The binder covers a largely helical surface of its target, a MarR family transcriptional regulator from Actinomycetota. A strip of leucine and valine side chains runs along this surface, with aromatic residues to one side and arginines around the edges. The starting design, a 92-residue minibinder, lays its first two helices against it.

Target sequence: MPLEDLAPELLDFVERYIDQFASWDVLVYFHENPDAERRLSEVALEIGRRVSLIQPVVENLRDSGIVREEPNEADEPTYRYSAPAEFRVKMGAFIDATRDRTNRLAIVSKVLQKEARRL

Starting binder: DEDIKEAIKDAIEYVWDMFQDDETDKEDLRKAIKFLIELLAIYFGRLGENNSSRIRRFLLKEIEEGIDNMDVRELRRLIRELIRIIIRIIRS

Folding the sequences together gives this model.
Amino acid sequence: MPLEDLAPELLDFVERYIDQFASWDVLVYFHENPDAERRLSEVALEIGRRVSLIQPVVENLRDSGIVREEPNEADEPTYRYSAPAEFRVKMGAFIDATRDRTNRLAIVSKVLQKEARRL
Amino acid sequence: DEDIKEAIKDAIEYVWDMFQDDETDKEDLRKAIKFLIELLAIYFGRLGENNSSRIRRFLLKEIEEGIDNMDVRELRRLIRELIRIIIRIIRS
Repeated sequence: MPLEDLAPELLDFVERYIDQFASWDVLVYFHENPDAERRLSEVALEIGRRVSLIQPVVENLRDSGIVREEPNEADEPTYRYSAPAEFRVKMGAFIDATRDRTNRLAIVSKVLQKEARRL
Repeated sequence: DEDIKEAIKDAIEYVWDMFQDDETDKEDLRKAIKFLIELLAIYFGRLGENNSSRIRRFLLKEIEEGIDNMDVRELRRLIRELIRIIIRIIRS
């Protein structure tokens, strides 16, 4: 039957927070490394993406309160996971949901559709 | 468009392990085929409404309608062919 048979809360999370595959990578990175304090170049290296691709993603997450930018006048700012507990629960549920093959196909298809509209 | 090709490549990488599992049943194989067809339909939709793109989207719909009658061997062969098409697109 249809690949988009996602639970409503999961679909809502993807629609709100997973605008592109880079957003998925960045969110997973911070969620799984909640104590990490990293420069953008370090995050980019860890997830295998270019800094220019993830910079607007991280800036949006900063503006949303999911990551916190720590200023550093002598060097680039650093970023760390600062999401409220409610978001962290939903992010964990998202990660768990992607372990199911049907959910993963539906989520990947939805994210690709969002990428195609944005590009 | 190189940006859409990169998005398609990312999409494949997120589900690649499903294509390597020899124990996948027919329903999961049909879901994988529908997913690959959707990727191609998105790509051809971005090419616009020229005759070639319309013909390719029409053929993808015909393939999707036929998968209910395929056995496991036919479904896996179709998956391999769809992946080959996607790889050619990414590399072009």

All structures and effects here are computed, and no binding has been measured. Each variant is compared with the parent sequence, meaning the best design up to that point, and mutations are always in the binder.

The first variant is Y14Q, and computed binding goes up. Tyr14, on the first helix, lies against target Phe21, Trp24 and Val108 and hydrogen-bonds to target Asp25. Glutamine keeps the nonpolar contacts and trades that bond for a backbone hydrogen bond with target Arg104. A slimmer, flexible polar side chain may fit this spot more easily. Y14Q enters the parent sequence.

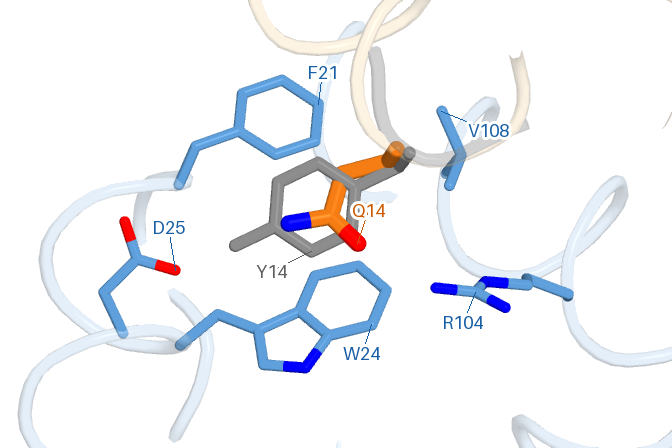
Y14Q beside target Phe21, Trp24, Asp25, Arg104 and Val108, with the old side chain gray, the new one orange and the target's residues blue. Only one of the repeated predictions is pictured each time, with dashes for its possible hydrogen bonds; the discussion ignores those that don't recur across predictions.

With D3G, Q14E, L60F and E64Q together, the modelled interface deteriorates. Glu14 loses target Trp24 and Arg104 and puts a negative charge near target Asp25, while Gly3 only grazes target Leu119. On the third helix, Phe60 gains a contact with target Met1 and Gln64 has no lasting partner. Charge repulsion is a plausible cause, though it is not isolated.

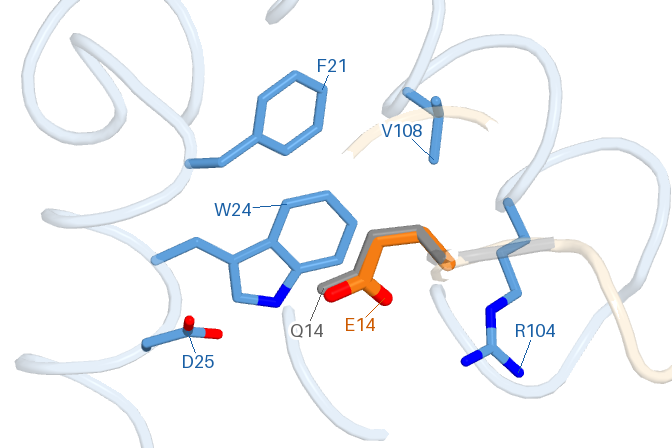
Q14E among target Phe21, Trp24, Asp25, Arg104 and Val108.

V15Y alone is computed to be strongly unfavorable. Val15 sits against target Leu105 and Val108, in the middle of the hydrophobic strip, and with tyrosine there the binder can no longer be placed reliably. The ring is probably too large for the space.

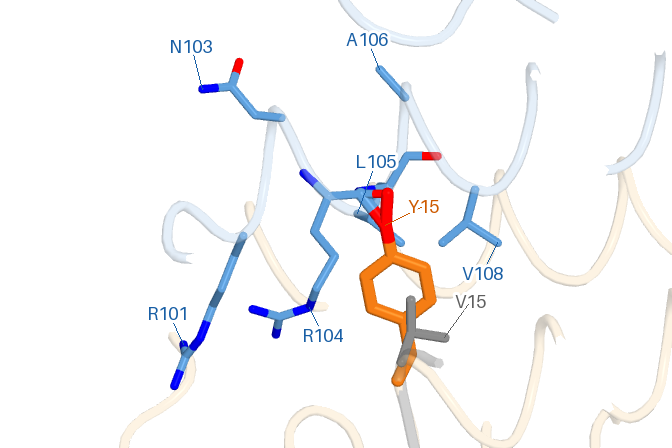
V15Y with target Arg101, Arg104, Leu105, Val108 and nearby residues.

Pairing I4V with Q14I sends computed binding sharply down, and no dependable complex emerges. Valine shortens the side chain that reaches target Ala116 and Leu119, while isoleucine puts a branched, nonpolar group at position 14. Either could be responsible.

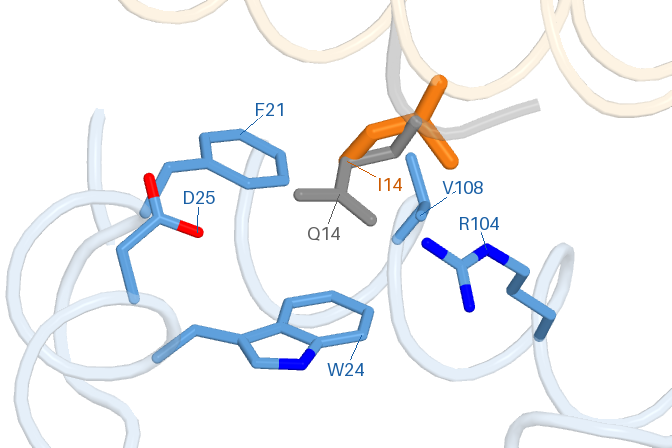
Q14I near target Phe21, Trp24, Asp25, Arg104 and Val108.

Next is K31Q, on the second helix, and the predicted effect is strongly positive. Lys31 touches and hydrogen-bonds to target Thr102. Glutamine does the same, and also bonds to target Arg101 and contacts target Leu105. Binder Asp28 engages that arginine more closely, although binder Asp21 loses its salt bridge to it. Removing a positive charge beside an arginine probably helps, and K31Q is carried forward.

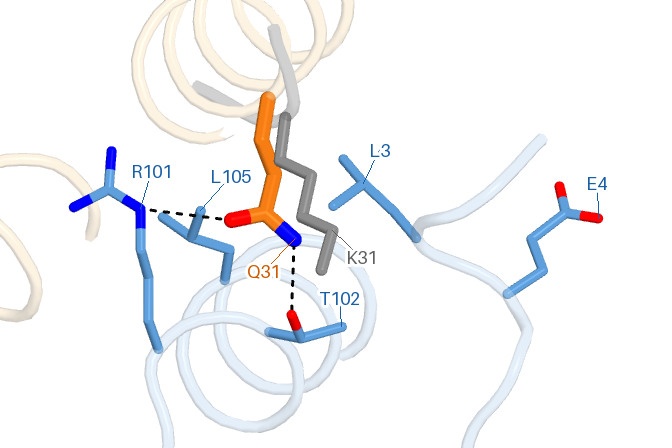
K31Q with target Arg101, Thr102, Leu105 and nearby residues.

The variant carrying D10G, M18R, F35W and E38P is expected to be a much weaker binder. Its position on the target is uncertain, so only general chemistry can suggest why. Glycine removes the salt bridge to target Arg49, Arg18 brings positive charge toward target Arg101 and Arg104, and tryptophan enlarges a ring already in close contact. Proline also tends to break a helix.

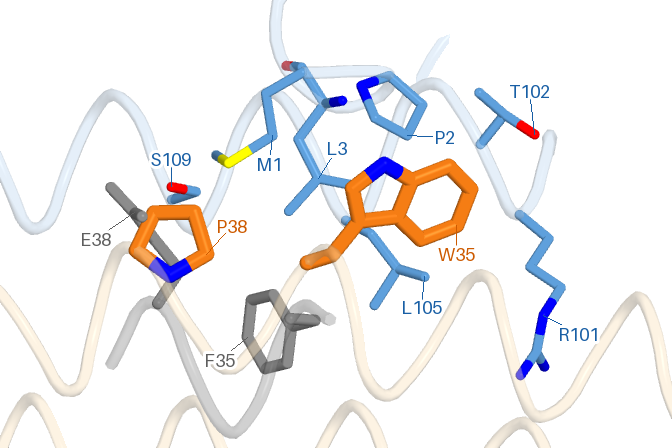
F35W and E38P laid onto the parent's pose, near target Leu3, Leu105 and Ser109.

When D28M, E38I, L39V and G45R are combined, the modelled interface improves. Met28 gives up the salt bridge to target Arg101 and rests against that residue and Thr102, while binder Asp21 and Glu23 now pair with the arginine. Ile38 exchanges a hydrogen bond to target Gln113 for nonpolar contact with target Met1 and Leu3. Val39 still meets target Leu112, and Arg45 has no stable target contact.

Binder Gln31 loses its hydrogen bonds here, so the design can evidently do well without them. Added hydrophobic contact may explain the gain, but no single mutation can be credited. All four join the parent sequence.

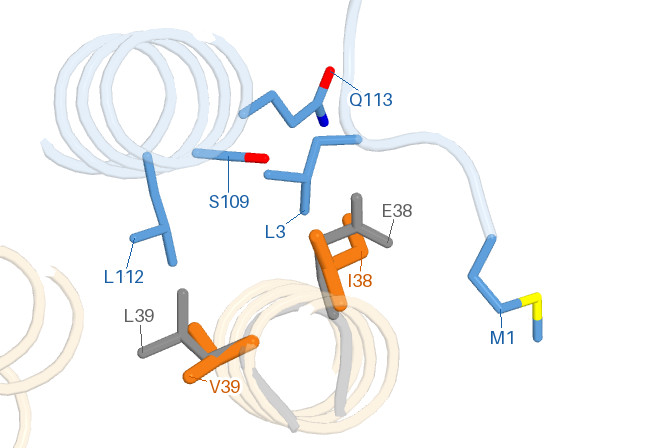
E38I and L39V with target Met1, Leu3, Ser109, Leu112 and Gln113.

D1N, I4K, A7S and F58A have a strongly negative predicted effect. Lys4 loses target Ala116 and hardly reaches target Leu119, and binder Ile8 comes away from target Leu112. A new hydrogen bond from Ser7 to target Glu115 does not make up the difference. Positions 1 and 58 have no persistent target contact, though removing a large phenylalanine could affect the binder's own fold.

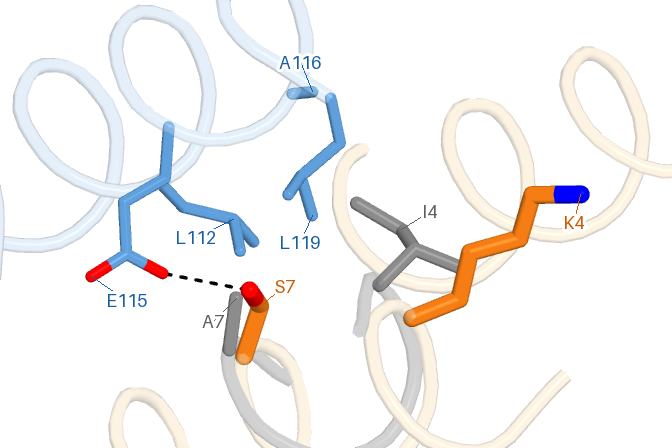
A7S and I4K beside target Leu112, Glu115, Ala116 and Leu119.

For D21E with A32L, computed binding goes up. Glu21, in the loop between the first two helices, preserves the salt bridge to target Arg101. Leu32 makes full contact with target Leu105, which alanine only brushed, and binder Gln31 regains its hydrogen bond to target Thr102. Filling space beside the leucine is a likely benefit, although the mutations are not tested separately. Both are kept.

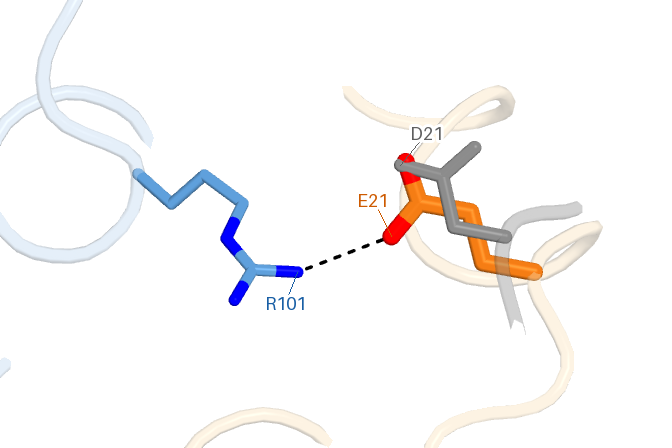
D21E next to target Arg101.

The combination of D3N, E21F, E23Y and I42V leaves computed binding essentially unchanged. Both loop salt bridges to target Arg101 give way to aromatic contacts, which may compensate because rings interact well with arginine. Asn3 still touches target Leu119. Val42 keeps target Leu112 but loses Gln113, which binder Ile38 picks up. The parent sequence stays as it is.

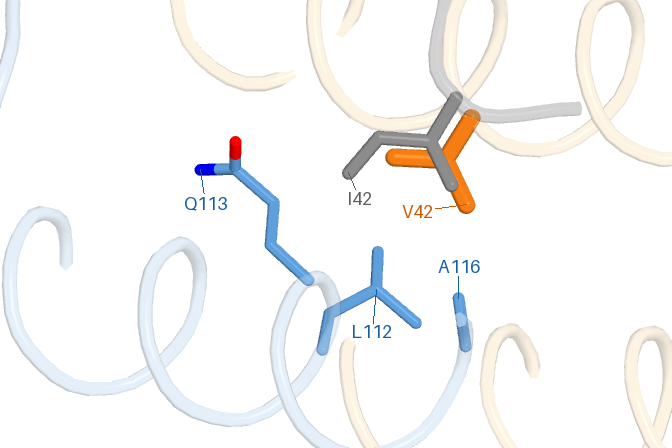
I42V with target Leu112, Gln113 and Ala116.

With I4V, A11V, E21Q and R46M, the modelled interface deteriorates severely, leaving no trustworthy binding arrangement. Ala11 lies against target Phe21 and Leu112, where valine may be too bulky. The other mutations shorten Ile4, neutralize a partner of target Arg101, and remove the group that hydrogen-bonds to the backbone of target Ala116 and Leu119.

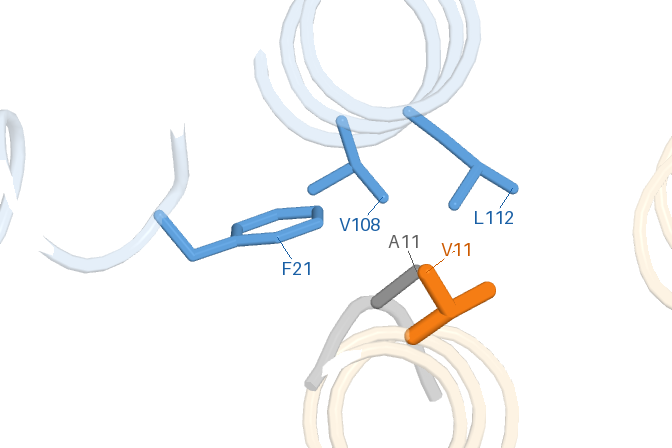
A11V among target Phe21, Val108 and Leu112.

D10S, Q14N, F35L and V39T are computed to be unfavorable as a set. Ser10 hydrogen-bonds to target Arg49, and binder Glu6 takes over the salt bridge. The shorter Asn14 bonds to target Arg104 but loses target Phe21 and Trp24. Leu35 no longer reaches target Leu3, while Thr39 stays against target Leu112. Binder Ile8, Ala11 and Val15 also shed nonpolar contacts, suggesting a looser fit that the new polar interactions cannot offset.

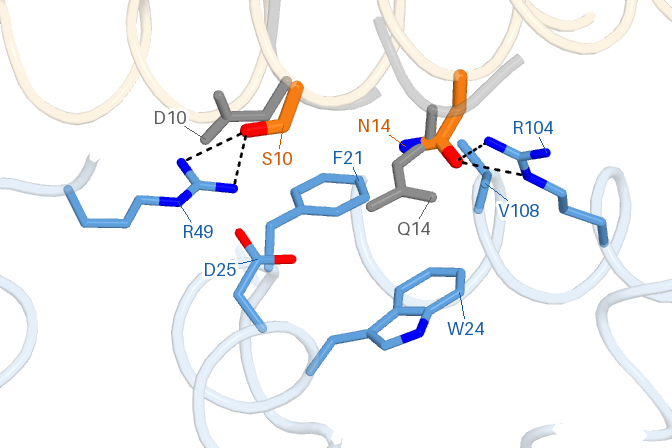
Q14N and D10S with target Phe21, Trp24, Asp25, Arg49, Arg104 and Val108.

Combining A7S with F35N makes computed binding fall steeply, and the complex cannot be modelled with confidence. Phe35 spans target Leu3, Leu105, Val108 and Ser109, a mostly nonpolar patch that a small amide would cover poorly. Ser7 also replaces a good helix former beside target Glu115.

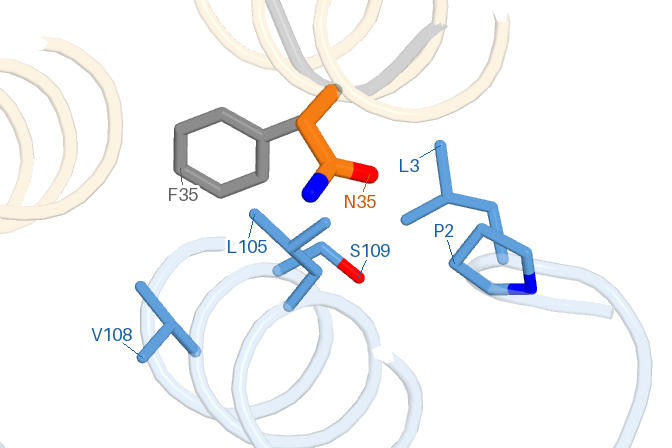
F35N laid onto the parent's pose, near target Leu3, Leu105, Val108 and Ser109.

F35N together with I42M is also expected to give a far weaker binder, again without a reliable placement. Methionine changes the shape of the side chain facing target Leu112 and Gln113. Since this variant and the previous one share F35N, losing the ring is the simplest explanation, though neither isolates it.

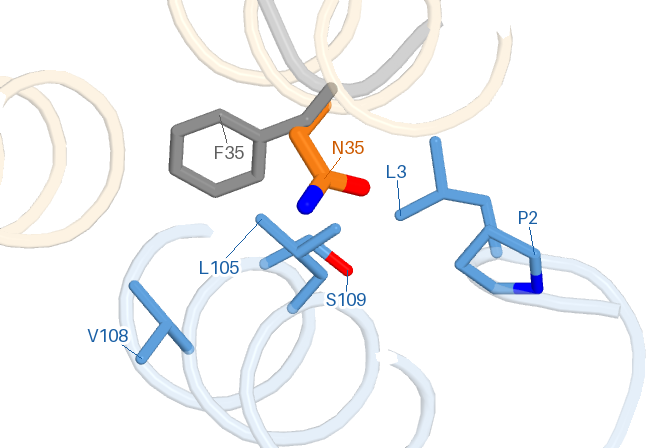
F35N on the parent's pose, with target Pro2, Leu3, Leu105, Val108 and Ser109.

For I4E on its own, the predicted effect is large and negative. Glutamate loses target Ala116 and only skims target Leu119. Binder Ile8 leaves target Leu112, and binder Met18 leaves target Leu105, although binder Phe19 gains contacts there. This suggests that a hydrophobic residue at position 4 helps seat the whole first helix.

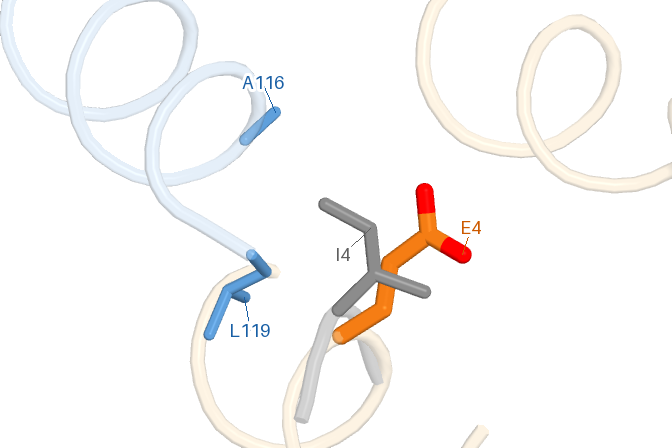
I4E beside target Ala116 and Leu119.

L59Y makes no appreciable difference to computed binding. Neither leucine nor tyrosine at this third-helix position holds a contact with the target, which fits the neutral result. The mutation is not retained.

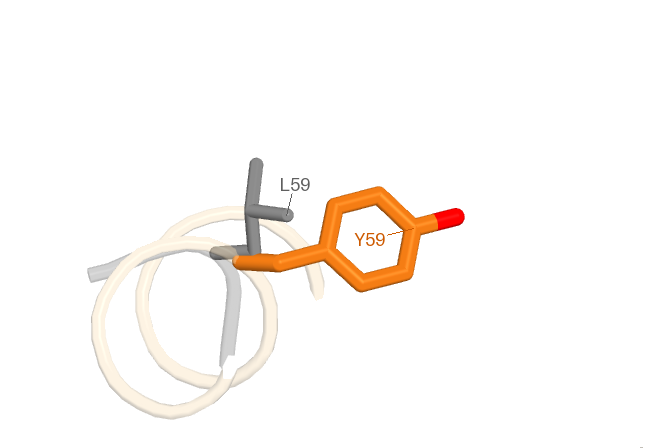
L59Y, with no target residue close enough to be drawn.

With A11I and F35L, computed binding drops greatly and the binder's placement becomes uncertain. Isoleucine adds bulk against target Phe21 and Leu112, while leucine covers less surface than the ring it replaces. An earlier variant containing F35L still had a defined interface, which points toward crowding at position 11 without proving it.

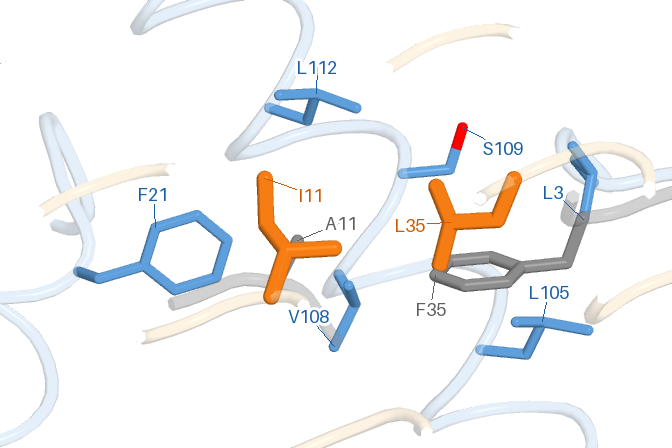
F35L and A11I with target Leu3, Phe21, Leu105, Val108, Ser109 and Leu112.

The best design overall carries Y14Q, D21E, D28M, K31Q, A32L, E38I, L39V and G45R. It is expected to be a much stronger binder than the starting design, and its interface is modelled with confidence.

Final binder: DEDIKEAIKDAIEQVWDMFQEDETDKEMLRQLIKFLIIVLAIYFRRLGENNSSRIRRFLLKEIEEGIDNMDVRELRRLIRELIRIIIRIIRS

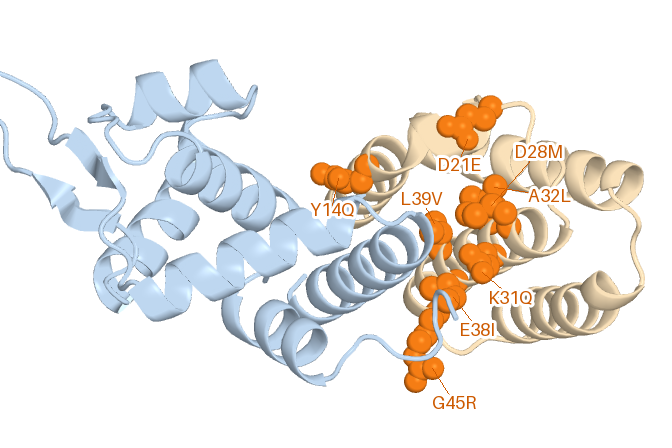
The final complex, with the target pale blue, the binder pale orange and side chains that differ from the start as orange spheres.

The predictions favor closely fitted hydrophobic cover for target Leu105, Val108 and Leu112, supplied by binder Ile8, Val15, Met18, Leu32, Phe35, Val39 and Ile42. Binder Ile4 extends it to target Ala116 and Leu119, and Ile38 to target Leu3. Size appears to matter, with a small residue preferred at binder position 11, a compact one at 15 and phenylalanine at 35.

Around the rim, they favor neutral glutamine at binder positions 14 and 31. Binder Asp10, Asp17 and the loop glutamates complement the target's arginines, though aromatic residues seem tolerable in the loop, and binder Arg46 bonds to the target backbone.

The clearest things to avoid are a negative charge at binder position 4, a bulky ring at 15 and lysine at 31. Variants with several mutations also argue, less directly, against lysine or valine at 4, branching at 11, an acid at 14 and a small polar side chain at 35.